# Nanobody substitutions against Toxin HigB-2

Target, Toxin HigB-2 from Endozoicomonadaceae: MEFVEASIFTKIITQLMSDDDYRAMQEAMIAQPDIGSVIKATGGLRKFRWKLGDSGKRGGVRTIYYWQVSEETFYMLYAYTKNRQKDLTSAEKKVLSELAREFCNE

Starting nanobody, numbered sequentially along the chain: EVQLVESGGGLVQPGGSLRLSCAASGWLVTLYYLSWVRQAPGKGLEWVATINQDGSDTDYVDSVKGRFTISRDNAKKSLYLQMNSLRAEDTAVYYCAASISRDSLKGGGFDYRGQGTLVTVSS

A model of the two together, with the target as the first chain:
């Protein structure tokens, strides 16, 4: 299993969680590569919520990724919390779908 | 990677208006908080205004409330600052800035910043 991170994801995730929290999230993804749900009209992007420590009431990090089964590779595209953003807009979904496509064609 | 380019600065009389624009190089800008920050001659960087990703939430420093309006157009990858009722103390280089965090921009932190555009308010 390989993890490939978009630069924006790396910037976000290092501000939101410790290395240990991120490792725990990666281990959960390895155990269940289809974790979360498919985002409609994105060509197979997935999202899930990861709870951080004791912030579980309203919290957690929404993580947007693409799982490429043939390469056993996770493409980590974006993350956000509810404090920063309520949901993805249609424009953001399009941008993230294009980003995933570029990674997979590399 | 996001590149930001400001325009619209110039010389204006007190009480006048200017509209600043900021053009981004790519669509990734739509994933960022955007801000205007400014630096007056011989002073540090001052936060002016911030707008969230979809434009639904804006915030301003008290000294510009009611006079300045921040907006963004994600279809055009652009950020704007409408500045009305300009005062001599508004003279500064204005920068467009992007960050993954709202609070980073208020503290002068940002992931990307443009080269700036000079606004001079003088008789």

All structures and binding verdicts here came from computed predictions, not from measurements.

## CDR3 and the target helix around Lys11

The first candidate carried Ile100→Val, and in summary it was a predicted improvement on the starting design. In the binder's CDR3, Ile100 had rested against target residues Ile8, Lys11, Ile12 and Gln15. Valine, one carbon smaller, kept Lys11 and Ile12 and added a backbone hydrogen bond to target Arg84. In CDR1, Leu28 gained contact with target Leu99, and Leu31 with target Leu96, suggesting that the smaller side chain let both loops settle more closely. This candidate became the incumbent.

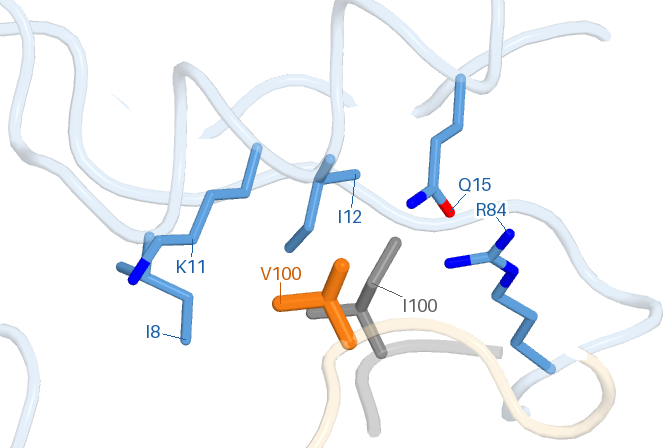
Ile100→Val with target Ile8, Lys11, Ile12, Gln15 and Arg84, showing the old side chain in gray, the new one in orange and target residues in blue. Dashes in these pictures mark polar contacts in a single prediction; some don't hold up in repeat predictions, and the text doesn't count them.

Carrying Ser104→Lys + Tyr112→His, the binder was predicted to interact far more weakly than the incumbent. Ser104 had only grazed target Gln15, and Tyr112 had lightly touched target Ser7 and Lys11. The candidate could not be placed reliably on the target. Such marginal contacts did not explain so large a loss, and neither substitution could be singled out.

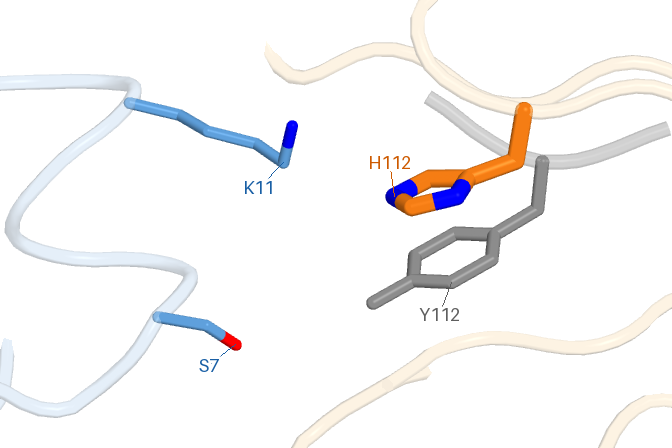
Tyr112→His with target Ser7 and Lys11.

## CDR1 and CDR3 across the target's helices

The Trp27→Val + Ser101→Leu candidate was predicted to bind far worse than the incumbent. In CDR1, Trp27 had lain against target Val95, which the much smaller valine scarcely reached. In CDR3, Ser101 had brushed target Gln15 and Arg84, whereas leucine pressed against Gln15 and Leu16. Binder Leu28 also gained contact with target Ile8. Losing the broad tryptophan ring or crowding position 101 could each have outweighed these additions.

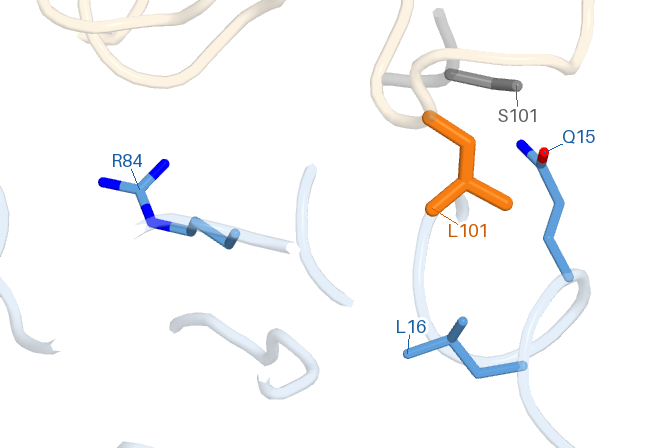
Ser101→Leu with target Gln15, Leu16 and Arg84.

Relative to the incumbent, Trp27→Phe + Thr30→Asn made the modelled interaction weaker. Phenylalanine lost the hold that tryptophan had on target Val95. Thr30 had lightly touched target Glu92 and Val95, while asparagine grazed only Glu92. Binder Leu31 also lost Val95, although Leu28 picked it up and Val100 reached target Ile8. The pair seemed to loosen CDR1's hydrophobic cover of Val95.

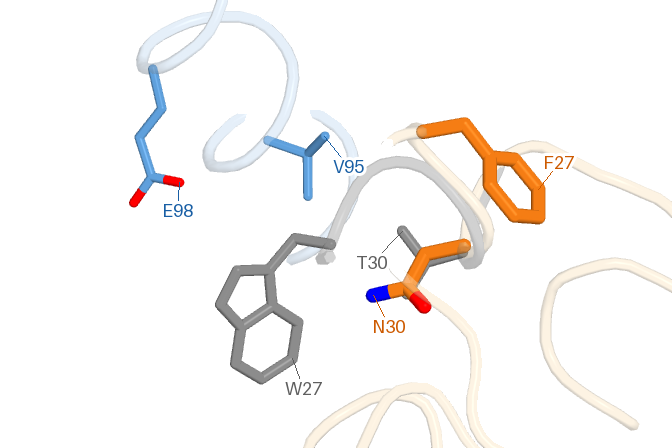
Trp27→Phe + Thr30→Asn with target Val95 and Glu98.

For the Tyr32→Arg candidate, the predicted verdict was a severely impaired binder. Tyr32 in CDR1 had sat against target Ile8, and with arginine no dependable bound arrangement emerged. A flexible, charged side chain was probably a poor replacement for an aromatic ring on this nonpolar spot, particularly with the positive target Lys11 nearby.

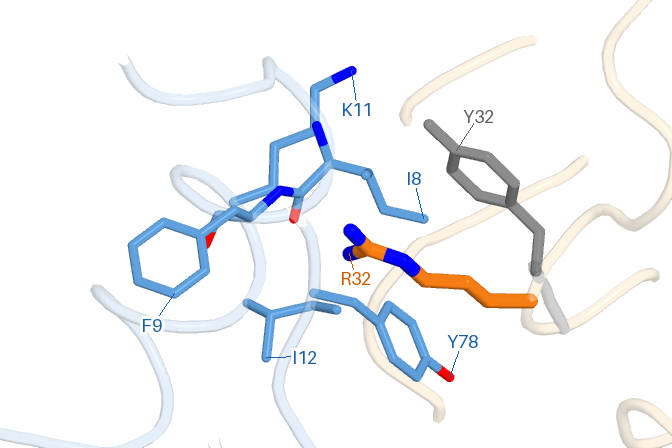
Tyr32→Arg laid onto the incumbent's pose, with target Ile8, Phe9, Lys11, Ile12 and Tyr78.

Arg102→Glu amounted to a predicted setback. Neither side chain at this CDR3 position made lasting contact with the target, and the only gains were between binder Trp27 and target Glu98 and Leu99. The contacts did not account for the result. Reversing the charge may have altered the loop's shape or its longer-range electrostatics.

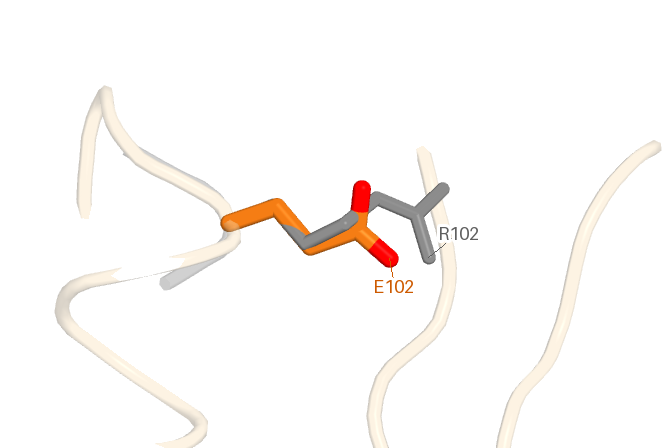
Arg102→Glu, with no target residue close enough to be drawn.

With Leu31→Phe, the binder formed a far weaker computed interaction than the incumbent did. Leu31 in CDR1 had nestled among target Ile8, Tyr78, Glu92, Val95 and Leu96, where helices and a strand come together. Phenylalanine met the same residues, and binder Trp27 even gained target Glu98, Leu99 and Glu102. The contacts alone therefore gave no explanation, but a larger, flat ring plausibly fitted this site less well than a branched aliphatic chain.

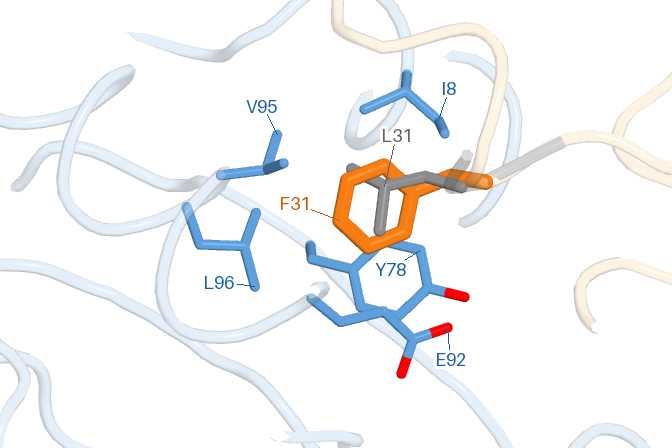
Leu31→Phe with target Ile8, Tyr78, Glu92, Val95 and Leu96.

The Val100→Gln + Ser101→Thr candidate was expected to bind the target far worse. In the incumbent, Val100 lay against target Lys11 and Ile12 and made its backbone hydrogen bond to Arg84, while Ser101 skimmed target Gln15 and Arg84. The candidate's position on the target was uncertain. A longer, polar glutamine may have suited Ile12 poorly, though the added branch at binder position 101 could also have contributed.

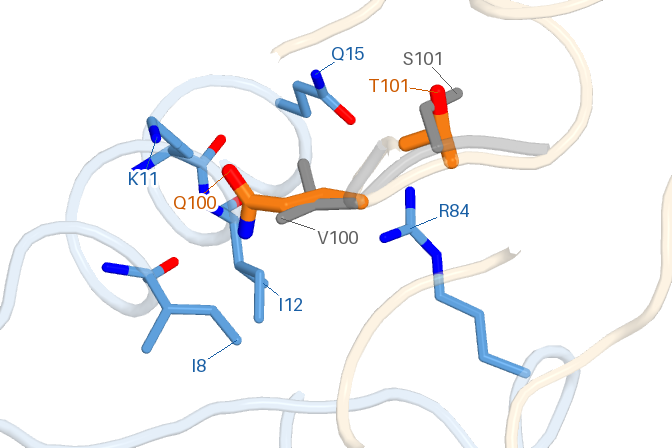
Val100→Gln + Ser101→Thr laid onto the incumbent's pose, with target Ile8, Lys11, Ile12, Gln15 and Arg84.

Compared with the incumbent, Leu31→Trp made the predicted interaction far weaker. Leucine had occupied the site between target Ile8, Tyr78 and the helix bearing Val95, but tryptophan yielded no trustworthy complex. Together with the phenylalanine result, this suggested a site with limited room, where hydrophobicity was not enough without the appropriate size and shape.

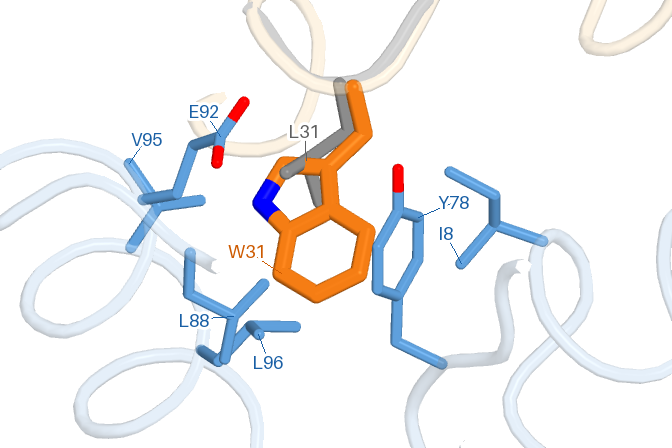
Leu31→Trp laid onto the incumbent's pose, with target Ile8, Tyr78, Leu88, Glu92, Val95 and Leu96.

The computed verdict on Tyr33→Arg was a greatly impaired binder. Tyr33 in CDR1 had made only glancing contact with Arg84, in a target loop, and the candidate found no convincing placement. The new arginine would have brought one positive charge close to another, making repulsion a reasonable inference.

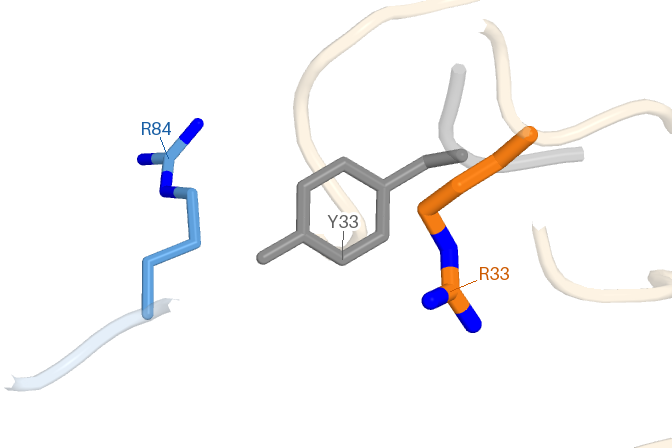
Tyr33→Arg with target Arg84.

Leu28→Thr came out as a large predicted setback. Leu28 in CDR1 had leaned on target Leu99, a simple pairing of nonpolar side chains. The threonine model was too uncertain for its contacts to be read. Being shorter and partly polar, threonine probably could not maintain that pairing.

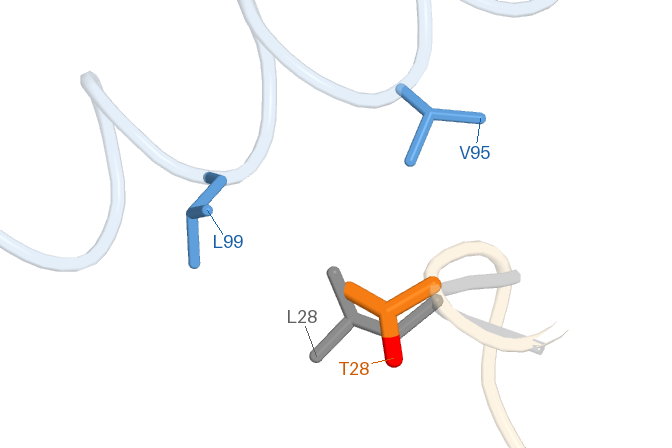
Leu28→Thr laid onto the incumbent's pose, with target Val95 and Leu99.

Bearing Tyr32→Leu, the binder had a far weaker modelled interaction than the incumbent. The substitution removed the ring that had covered target Ile8, and no reliable binding mode remained. Since neither nonpolar leucine nor charged arginine could stand in, the tyrosine's shape likely mattered, either against Ile8 or in supporting the binder's own loops.

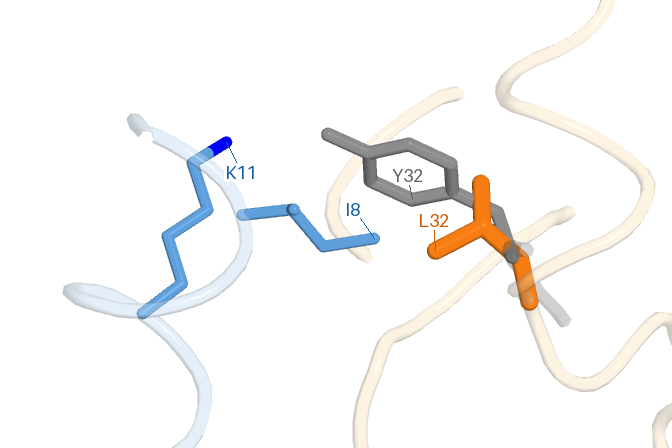
Tyr32→Leu with target Ile8 and Lys11.

The candidate with Trp27→Phe alone was predicted to bind far worse. Tryptophan had contacted target Val95, while the phenylalanine version could not be positioned with confidence. Every candidate that shrank this residue had lost ground, suggesting a need for the larger ring. The contacts did not explain why the loss had been milder alongside Thr30→Asn.

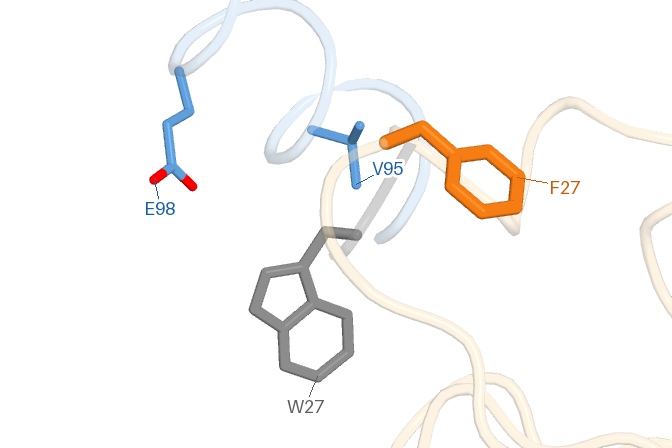
Trp27→Phe laid onto the incumbent's pose, with target Val95 and Glu98.

## The target's Arg84 loop and Val95 helix

Set against the incumbent, Gln53→Phe made the computed interaction much weaker. Gln53 in CDR2 had hovered at the edge of target Tyr78, Arg84, Gln85 and Glu92. Phenylalanine settled against Arg84, and binder Trp27 gained target Leu99 and Glu102. This largely polar patch may have been a poor home for a bulky ring that lacked glutamine's hydrogen-bonding groups.

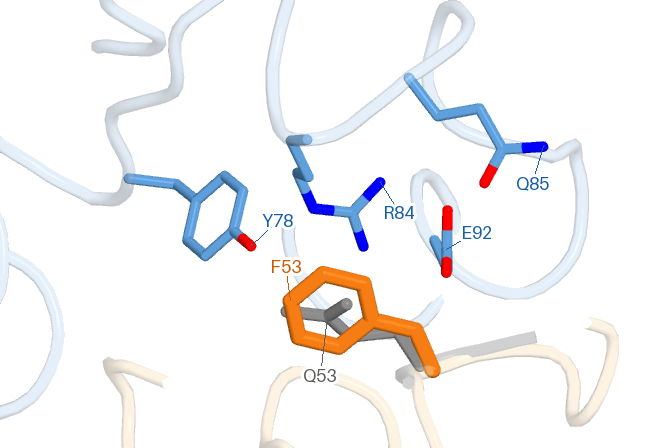
Gln53→Phe with target Tyr78, Arg84, Gln85 and Glu92.

For Thr30→Ile, the predicted verdict was an improved binder. Thr30 in CDR1 had only skirted target Glu92 and Val95, whereas isoleucine fitted against both and against Ala91. Binder Leu31 also gained a backbone hydrogen bond to target Tyr78. Isoleucine keeps threonine's branching but trades the hydroxyl for more hydrocarbon, which probably covered this helix face better. The candidate became the incumbent, carrying Val100 and Ile30.

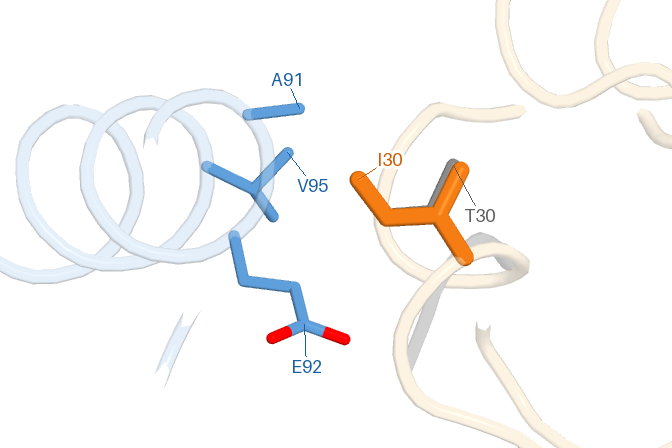
Thr30→Ile with target Ala91, Glu92 and Val95.

Leu28→Asn was, in sum, a major predicted setback from the new incumbent. Leu28 now touched target Val95 and Leu99 only lightly, and asparagine kept just a faint contact with Val95. Binder Leu31 lost target Leu96, and its backbone hydrogen bond moved from target Tyr78 to Arg84. As with threonine, a polar residue at position 28 may have unsettled CDR1 on this hydrophobic surface.

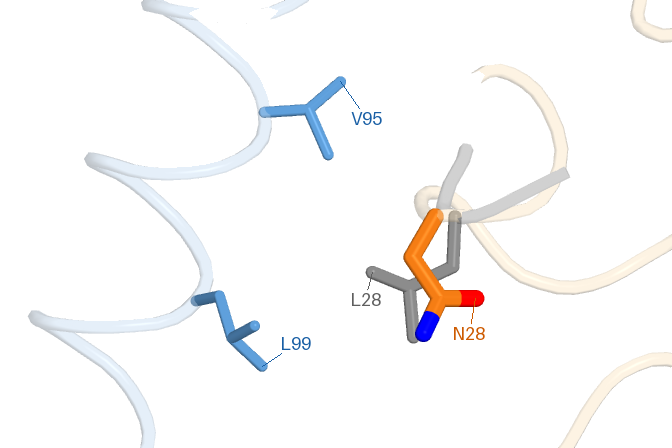
Leu28→Asn with target Val95 and Leu99.

Carrying Tyr33→Asp + Ser99→Gly, the binder formed a stronger predicted interaction than the incumbent. Tyr33 had by now been hydrogen-bonded to the backbone of target Arg84, and aspartate instead formed a salt bridge with its side chain. Binder Gln53 gained contact with Arg84 and a hydrogen bond to target Gln85, while Leu31's backbone hydrogen bond switched from target Tyr78 to Arg84. Neither serine nor glycine at CDR3 position 99 steadily touched the target.

Charge pairing was a plausible cause, consistent with the poor showing of arginine at position 33. However, glycine could have changed how CDR3 folded, and neither substitution was tried alone. Both were carried forward.

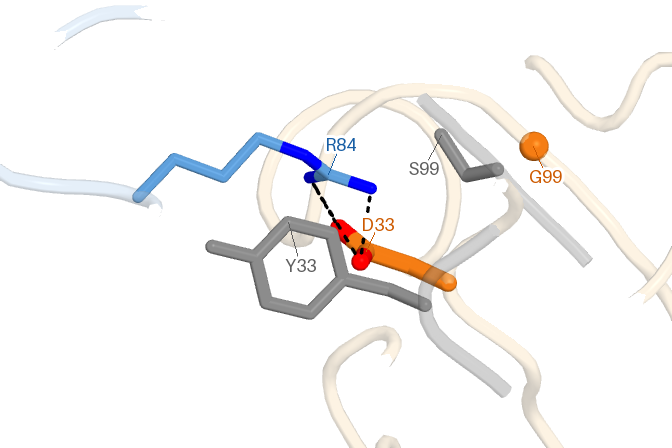
Tyr33→Asp + Ser99→Gly with target Arg84.

## The whole interface

The best design overall combined Thr30→Ile + Tyr33→Asp + Ser99→Gly + Ile100→Val. It was predicted to bind far better than the starting nanobody, and its interface was modelled with confidence.

Final sequence: EVQLVESGGGLVQPGGSLRLSCAASGWLVILYDLSWVRQAPGKGLEWVATINQDGSDTDYVDSVKGRFTISRDNAKKSLYLQMNSLRAEDTAVYYCAAGVSRDSLKGGGFDYRGQGTLVTVSS

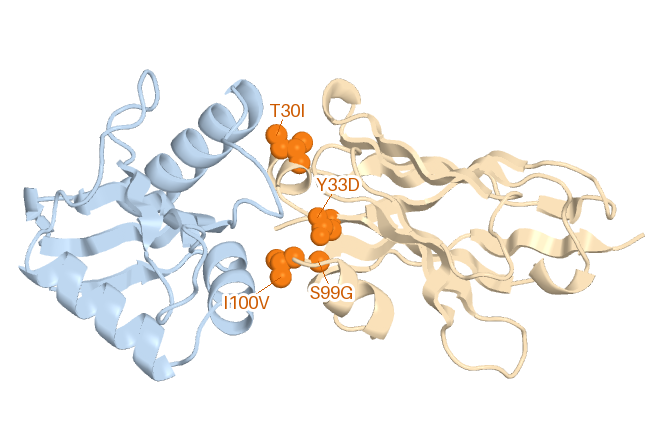
The whole final complex, with the target in pale blue, the binder in pale orange and the side chains that differ from the start as orange spheres.

The predictions favored closely fitted hydrophobic side chains over the target's helices. In CDR1, that meant Leu31 among target Ile8, Tyr78, Glu92, Val95 and Leu96, flanked by Ile30 on target Ala91, Glu92 and Val95 and by the ring of Tyr32 on target Ile8. In CDR3, they favored a compact Val100 against target Lys11 and Ile12.

Around this core, they favored polar partners. Binder Asp33, introduced together with Gly99, paired with target Arg84, which also made backbone hydrogen bonds with binder Leu31 and Val100. Binder Gln53 hydrogen-bonded to target Gln85, Ser101 and Ser104 did the same with target Gln15, and Asp111 lay against target Lys11.

On the binder, the predictions argued against aromatic rings at 31 or 53, arginine at 32 or 33, leucine at 32, polar residues at 28, smaller replacements for Trp27 and charge reversal at Arg102. Several candidates gained contacts yet lost predicted affinity, so matching this target's shape and charge appeared to count for more than touching more of it.